# Fitting a minibinder to an Lcl domain

How can a small helical protein cover a surface that mixes greasy patches with charges of both signs? Exposed valines and aromatic rings invite burial, but the lysines, arginines and aspartate among them need partners if they are to give up water. This is the problem posed by our target, an Lcl C-terminal domain-containing protein from Alteromonadales.

The target sequence, possibly a single domain of the protein: MMINKEGTMRIFSKLSIIVTTTIFACSANAQVCVGNIPSTSPTAQFTVNADGTAIDNSTGLMWMRCSIGQSWDATNSTCTGGTEQLTWQQALQVAADYQYAGFDDWQLPNVKELSSLVERQCVDAAINNVVFPATLAQNYWTNTSGVGSITQAWAVAFYSGKTNLRSKASDVHLRLMRYAK

The starting minibinder, 63 residues long: DDYYKYDLSEEFQKIMKLLLAELKKQGLLEEYYNREKEEFEDSPPEYAKEYISFLEKLIEEIE

The two are predicted to dock like this:
Amino acid sequence: MMINKEGTMRIFSKLSIIVTTTIFACSANAQVCVGNIPSTSPTAQFTVNADGTAIDNSTGLMWMRCSIGQSWDATNSTCTGGTEQLTWQQALQVAADYQYAGFDDWQLPNVKELSSLVERQCVDAAINNVVFPATLAQNYWTNTSGVGSITQAWAVAFYSGKTNLRSKASDVHLRLMRYAK
Amino acid sequence: DDYYKYDLSEEFQKIMKLLLAELKKQGLLEEYYNREKEEFEDSPPEYAKEYISFLEKLIEEIE
Repeated sequence: MMINKEGTMRIFSKLSIIVTTTIFACSANAQVCVGNIPSTSPTAQFTVNADGTAIDNSTGLMWMRCSIGQSWDATNSTCTGGTEQLTWQQALQVAADYQYAGFDDWQLPNVKELSSLVERQCVDAAINNVVFPATLAQNYWTNTSGVGSITQAWAVAFYSGKTNLRSKASDVHLRLMRYAK
Repeated sequence: DDYYKYDLSEEFQKIMKLLLAELKKQGLLEEYYNREKEEFEDSPPEYAKEYISFLEKLIEEIE
């Protein structure tokens, strides 16, 4: 009985596992939209800048187009790399110190400001993904603390556009904004 | 403090039913529902229980 047959089978099994692991990376691209209702966050509402910022002309807010942790790719007009997930206190600290596109007054949005980006026509993600490419269909922090629940703060869940109370100790994504003229 | 109640409005229900029906057409509805439920399954706060029940009702209505 040749031991090499068992060794060969082990090698094939390891290769199969490696291939399976790479398949897990493909699940994040399935935005679903319905086109028979009016858009709530149409592309024409934004002034989109080459530096990775966009002005929402309906609110007067300027947004970073990428999530915190991602890099703006001006050549392809998209966001690359992984996002950061931070506790609520870390998110407030990062926003207070952030410098981008010649500005230093970036802020974590309140729950109404962040909810204004929700595209009600879409889920996974519930956002205009032309203006805000590579937005995760997950929770994003707001600076709004929970009333009656001082250990929690509000997040906007971009898988549906709903709001969630999350523990301030949870690691959650960020998108920063600033007041524009 | 009633931000989640905005999400339960009649207008939001109509929009969500269209989105859930489209997810069903694409074979993605069960995965979407399970992700919503899994977020809160072990220790859901009271508002999350209300939202999950609302979602289940809408899914049943789109059959």

All structures and binding effects here are computed predictions, not experimental findings. Each mutant is built on and compared with the working design, the best one so far.

## p.Asp7Ile + p.Arg35Glu

What is the binding outcome of p.Asp7Ile + p.Arg35Glu? A large predicted reduction, with no reliable placement of the binder. Asp7 hydrogen-bonds to the backbone of target Thr163, and Arg35 forms a salt bridge with target Asp124. Isoleucine's side chain cannot hydrogen-bond and glutamate reverses the charge, so either swap could be responsible.

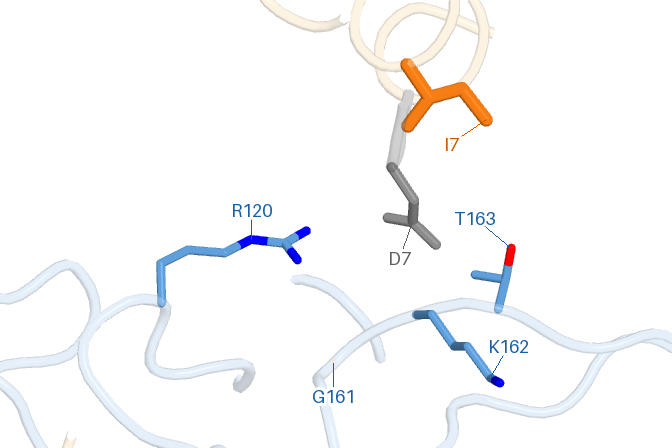
The p.Asp7Ile swap, old side chain gray and new orange, with target Lys162 and Thr163 in blue. Throughout, dashed lines are the polar contacts of just the one model drawn; a bond that most other predictions lack is treated as absent in the text.

## p.Tyr32Ser + p.Arg35Lys

Should p.Tyr32Ser + p.Arg35Lys count as a gain-of-binding mutant? No, predicted binding falls steeply and the docking becomes uncertain. Serine removes the ring that rests against target Asp124 and Tyr159. Lysine stays positive but may pair with Asp124 less well than arginine does.

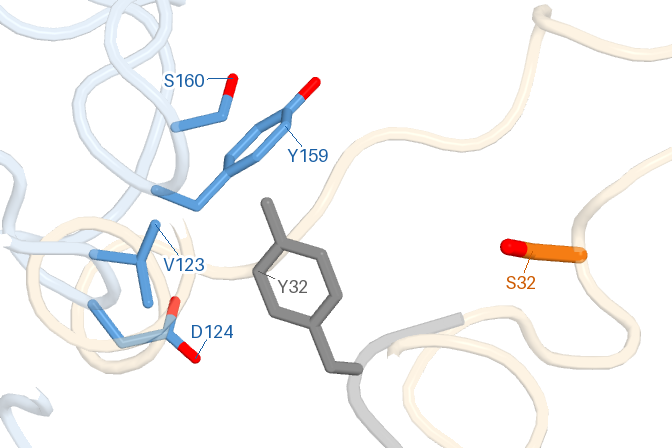
The p.Tyr32Ser swap beside target Asp124 and Tyr159.

## p.Asp7Asn

Would p.Asp7Asn mature affinity? Yes, predicted affinity rises, and the swap enters the working design. Asparagine keeps both the packing against target Lys162 and the bond to the Thr163 backbone, so the contacts leave the gain unexplained. Perhaps a neutral amide is cheaper to bury than a carboxylate.

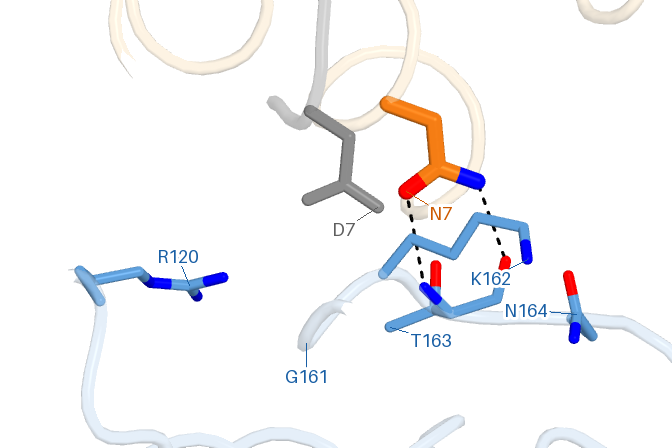
The p.Asp7Asn swap near target Lys162 and Thr163.

## p.Tyr4Thr + p.Glu36Lys

Would p.Tyr4Thr + p.Glu36Lys tighten or loosen the grip? It is predicted to loosen it greatly, leaving no dependable bound arrangement. Threonine shrinks a side chain lying against target Trp154 and Leu165, while lysine puts a like charge where Glu36 pairs with target Lys162. This mutant alone cannot separate the two effects.

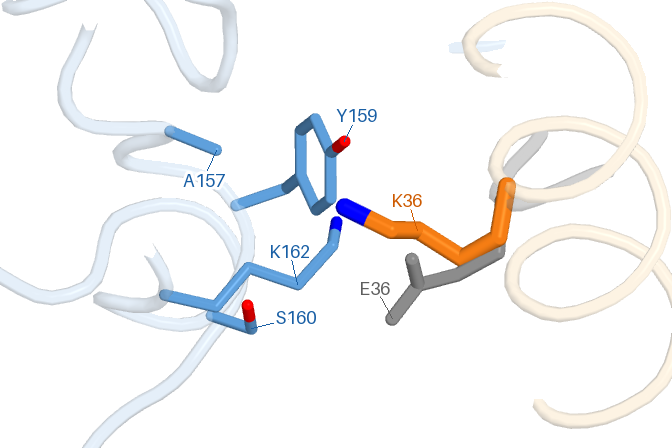
The p.Glu36Lys swap with target Tyr159 and Lys162.

## p.Tyr32Phe

Is binding increased, decreased or unchanged by p.Tyr32Phe? About unchanged in the prediction, so tyrosine stays. The ring still meets target Asp124 and trades Tyr159 for Val123, suggesting that the hydroxyl contributes little.

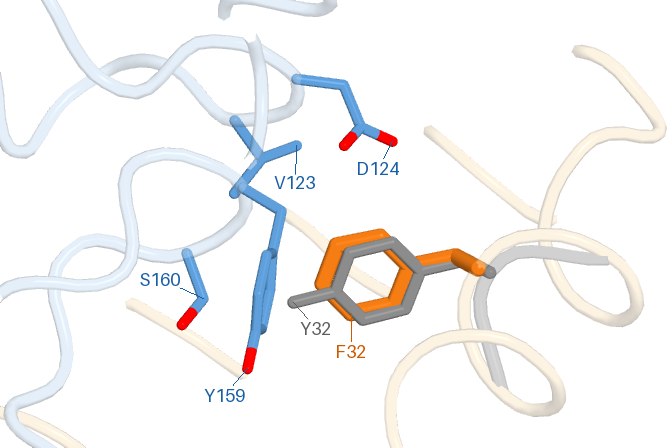
The p.Tyr32Phe swap among target Val123, Asp124 and Tyr159.

## p.Asp42Val

Does p.Asp42Val reduce affinity? Yes, computed affinity drops sharply, and the binder's position becomes doubtful. In the working design, Asp42 forms a salt bridge with target Arg166 and hydrogen-bonds to Ser170, with a backbone bond to Gln152. Valine offers neither charge nor a polar side chain, which probably explains the loss.

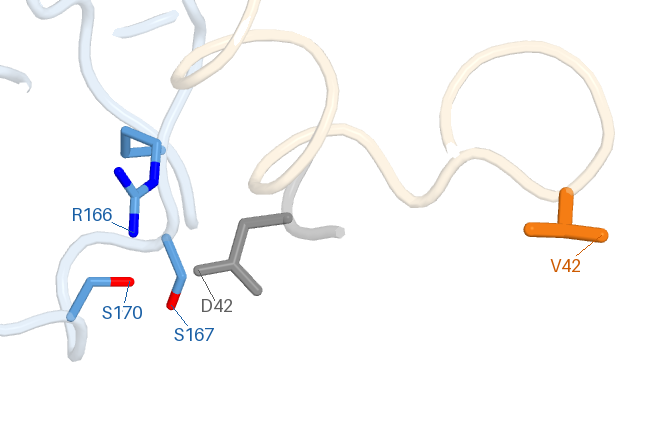
The p.Asp42Val swap beside target Arg166 and Ser170.

## p.Leu28Tyr + p.Glu39Thr

What does p.Leu28Tyr + p.Glu39Thr do to binding? The prediction is a reduction. Leu28 only grazes target Val32, and tyrosine finds no lasting partner. Thr39 hydrogen-bonds to target Tyr159 but gives up glutamate's bond to Asn139 and salt bridge with Arg166. That lost charge pair is a plausible cause, though it is not isolated here.

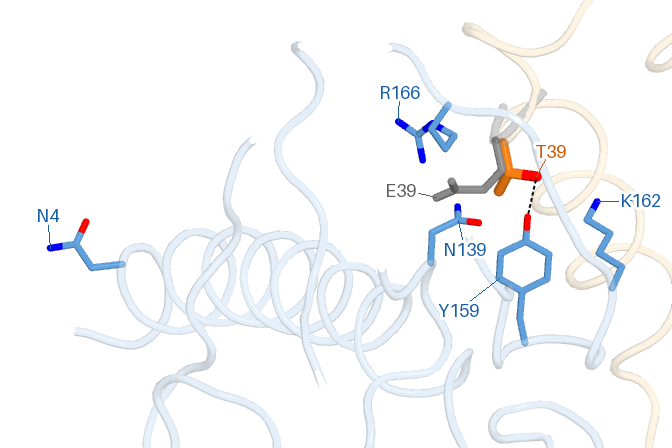
The p.Glu39Thr swap with target Asn139, Tyr159 and Arg166.

## p.Tyr4Thr

Is p.Tyr4Thr alone a gain-of-binding mutant? No, it is predicted to be neutral and is not kept. Threonine still touches target Trp154 while losing Leu165. This tolerance points to p.Glu36Lys as the likely source of harm in the earlier pair.

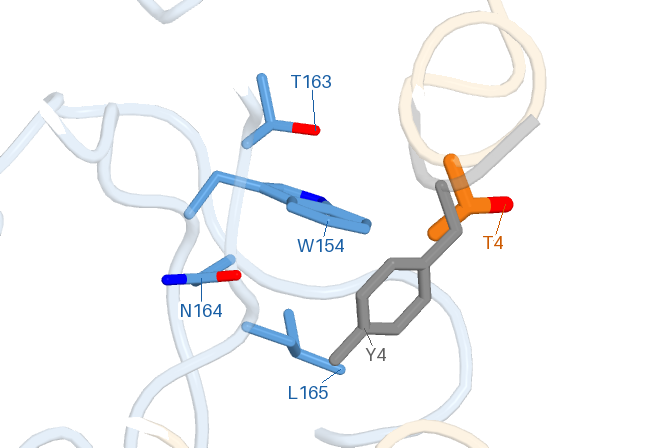
The p.Tyr4Thr swap near target Trp154 and Leu165.

## p.Tyr32Ile + p.Arg35Tyr

Would p.Tyr32Ile + p.Arg35Tyr be an affinity-maturing change? No, it severely erodes modelled affinity, and no convincing complex emerges. Both swaps alter partners of target Asp124, one removing a flat ring and the other a positive charge. Bulk alone apparently cannot replace that combination.

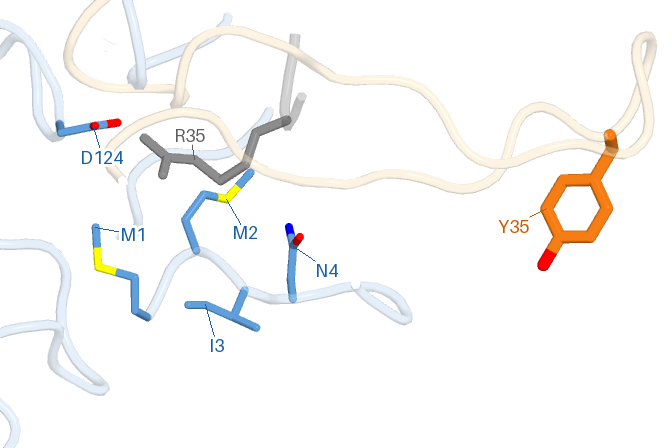
The p.Arg35Tyr swap with target Asp124 and Met1 through Asn4.

## p.Phe40Val + p.Ser43Asn

Does p.Phe40Val + p.Ser43Asn tighten or loosen the hold? It tightens the predicted hold, and both swaps are carried forward. Phe40 only brushes target Lys162 and Asn164, and valine makes no persistent contact. Ser43 scarcely reaches target Leu165, whereas the longer asparagine hydrogen-bonds to its backbone. That bond may help, but neither swap is tested alone.

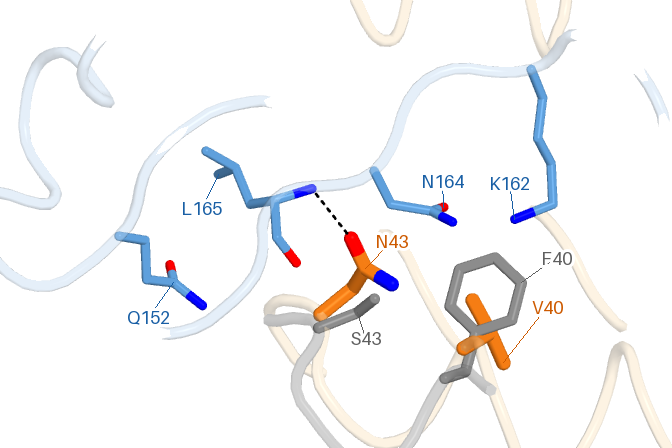
The p.Phe40Val + p.Ser43Asn swaps near target Lys162, Asn164 and Leu165.

## p.Leu28Lys

Should we class binding after p.Leu28Lys as increased, decreased or unchanged? Essentially unchanged, as computed, and leucine remains. Leucine skims target Val32, and lysine skims both Ala30 and Val32, as one might expect at the rim of an interface.

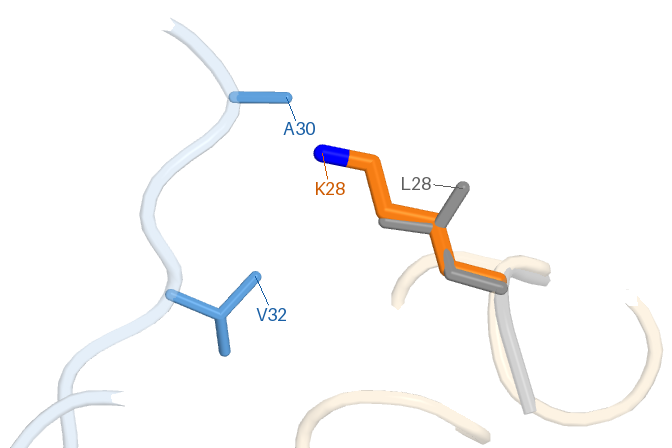
The p.Leu28Lys swap beside target Ala30 and Val32.

## p.Glu31Thr

Does p.Glu31Thr lower affinity? No, predicted affinity seems steady, and the working design stands. Threonine loses glutamate's hydrogen bond to target Ser27, which suggests that this bond is worth little.

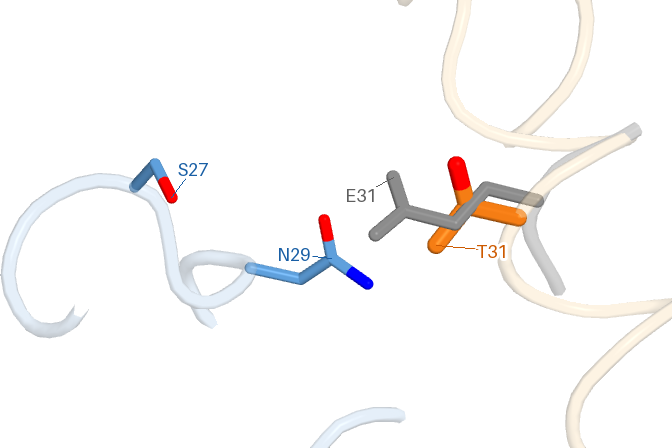
The p.Glu31Thr swap near target Ser27 and Asn29.

## p.Glu39Asp

What is the outcome for binding of p.Glu39Asp? A predicted improvement, which the working design adopts. Aspartate retains the bond to target Asn139, the packing against Tyr159 and the salt bridge with Arg166, and it adds hydrogen bonds to Tyr159 and Asn164. Unlike threonine, it shortens the side chain while keeping the charge, and so seems to fit this polar cluster better.

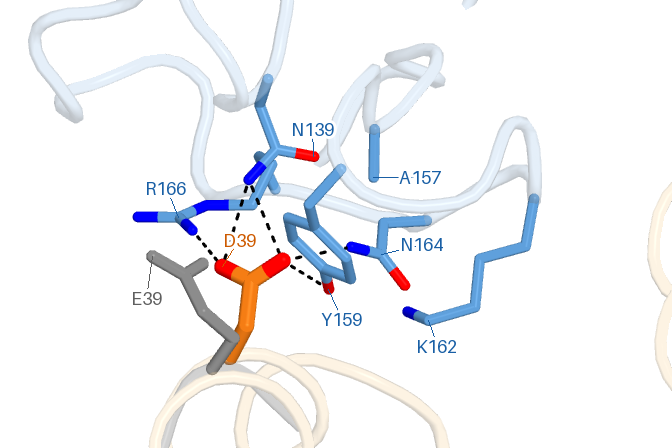
The p.Glu39Asp swap among target Asn139, Tyr159, Asn164 and Arg166.

## p.Tyr32Phe in a new background

Should p.Tyr32Phe now be considered a gain-of-binding mutant? No, modelled binding is again neutral, and tyrosine is retained. Phenylalanine keeps target Asp124 and Tyr159 and adds Val123 and Ser160, while binder Met16 loses Val123. Extra contacts need not mean a better design.

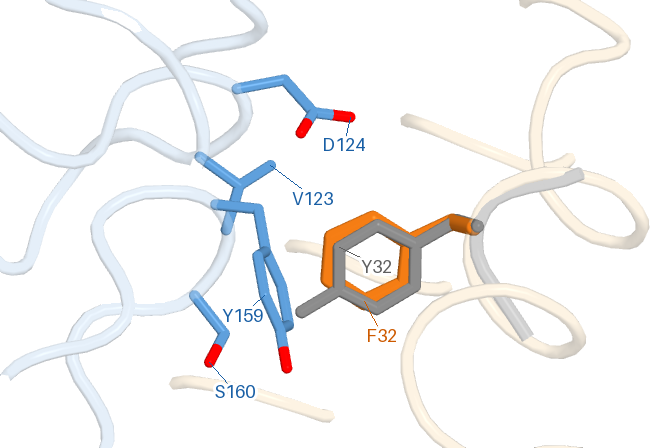
The p.Tyr32Phe swap with target Val123, Asp124, Tyr159 and Ser160.

## p.Tyr3Phe + p.Glu36Leu

Does p.Tyr3Phe + p.Glu36Leu mature affinity? No, it is expected to erode it. Phe3 stays against target Val111 and Trp154 but loses Lys112 and Thr144. Leu36 still touches target Tyr159 but cannot form the salt bridge with Lys162. Either loss of polar character could matter.

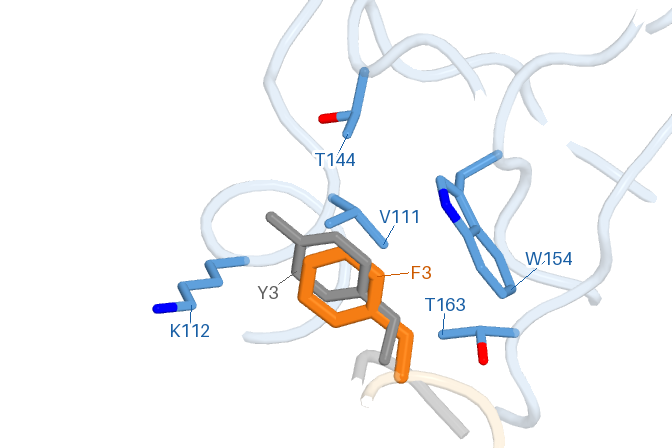
The p.Tyr3Phe swap among target Val111, Lys112, Thr144 and Trp154.

## p.Pro44Leu + p.Glu50Lys

Would p.Pro44Leu + p.Glu50Lys make the grip tighter or looser? Tighter, by prediction, and both swaps join the working design. The contacts do not say why: leucine lies against target Leu165 as proline does, and neither residue at binder position 50 engages the target consistently. Loop flexibility or overall charge may play a part.

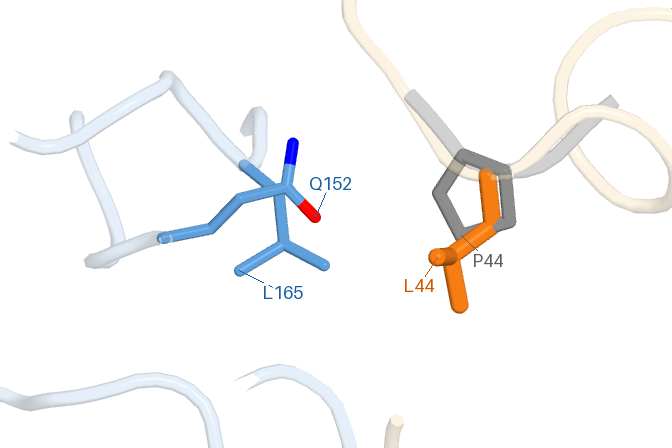
The p.Pro44Leu swap beside target Gln152 and Leu165.

## p.Glu22Val + p.Glu31Ile

Does p.Glu22Val + p.Glu31Ile leave binding increased, decreased or unchanged? Greatly decreased in the prediction, with no trustworthy docking. Glu22 lies along target Val32 and Val34, while Glu31 now has no regular target partner. Both replacements are beta-branched and might strain their helices, although position 31 tolerates beta-branched threonine in an earlier mutant, so the cause remains open.

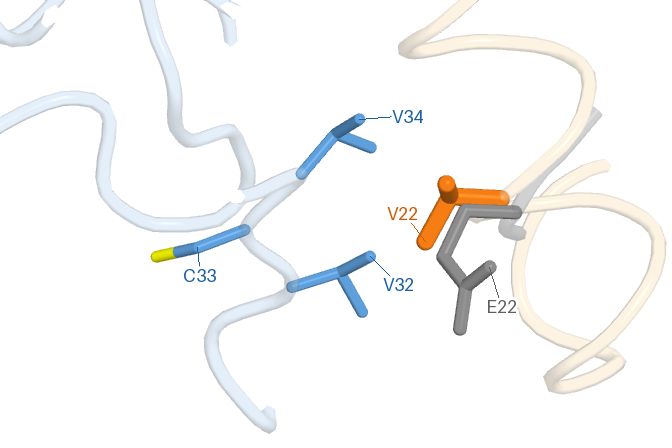
The p.Glu22Val swap near target Val32, Cys33 and Val34.

## p.Tyr6Ile

Does p.Tyr6Ile reduce affinity for the target? Yes, predicted affinity seems to decrease. Tyr6 rests against target Arg120, which isoleucine hardly reaches. An aromatic face probably suits arginine better than a short, branched hydrocarbon does.

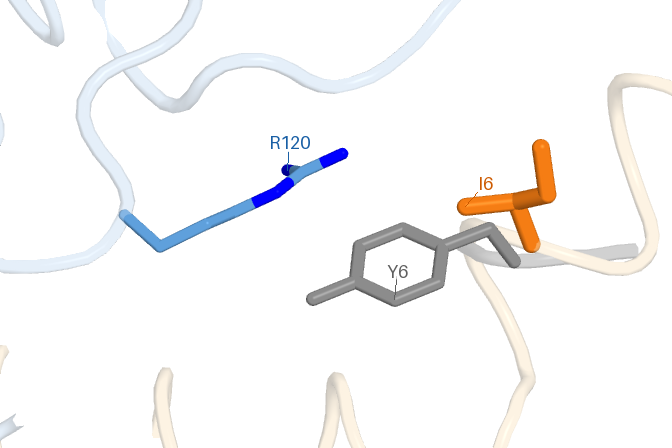
The p.Tyr6Ile swap beside target Arg120.

## What this target wants from a binder

The best design carries p.Asp7Asn + p.Glu39Asp + p.Phe40Val + p.Ser43Asn + p.Pro44Leu + p.Glu50Lys. It is predicted to bind far better than the starting design, with a confidently modelled interface.

Its sequence: DDYYKYNLSEEFQKIMKLLLAELKKQGLLEEYYNREKEDVEDNLPEYAKKYISFLEKLIEEIE

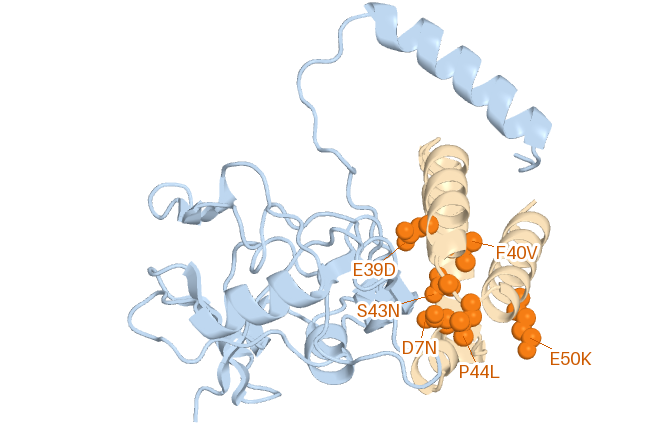
The whole final complex, target pale blue and binder pale orange, with side chains that differ from the start as orange spheres.

The predictions favor acidic binder residues facing the target's positive charges: Glu36 at Lys162, and Asp39 and Asp42 at Arg166. They favor asparagine at binder position 7, against the target backbone. Asn43 also bonds to that backbone, but its benefit is seen only together with Val40, just as Leu44's is seen only with Lys50.

On the binder, they also favor keeping Tyr3 by target Trp154, Tyr6 against target Arg120, and Arg35 with either tyrosine or phenylalanine at position 32 around target Asp124. Binder Ile15, Met16, Leu18, Leu19 and Leu23 cover the greasy patch around target Val34, Ile37 and Val123, though no swap tests them, and Glu22 lies alongside.

Binder positions 4, 28 and 31 tolerate the single swaps tried. What the predictions discourage is removing or reversing a paired charge, or giving up the ring at position 6 or 32, with the caution that much of this evidence comes from double mutants.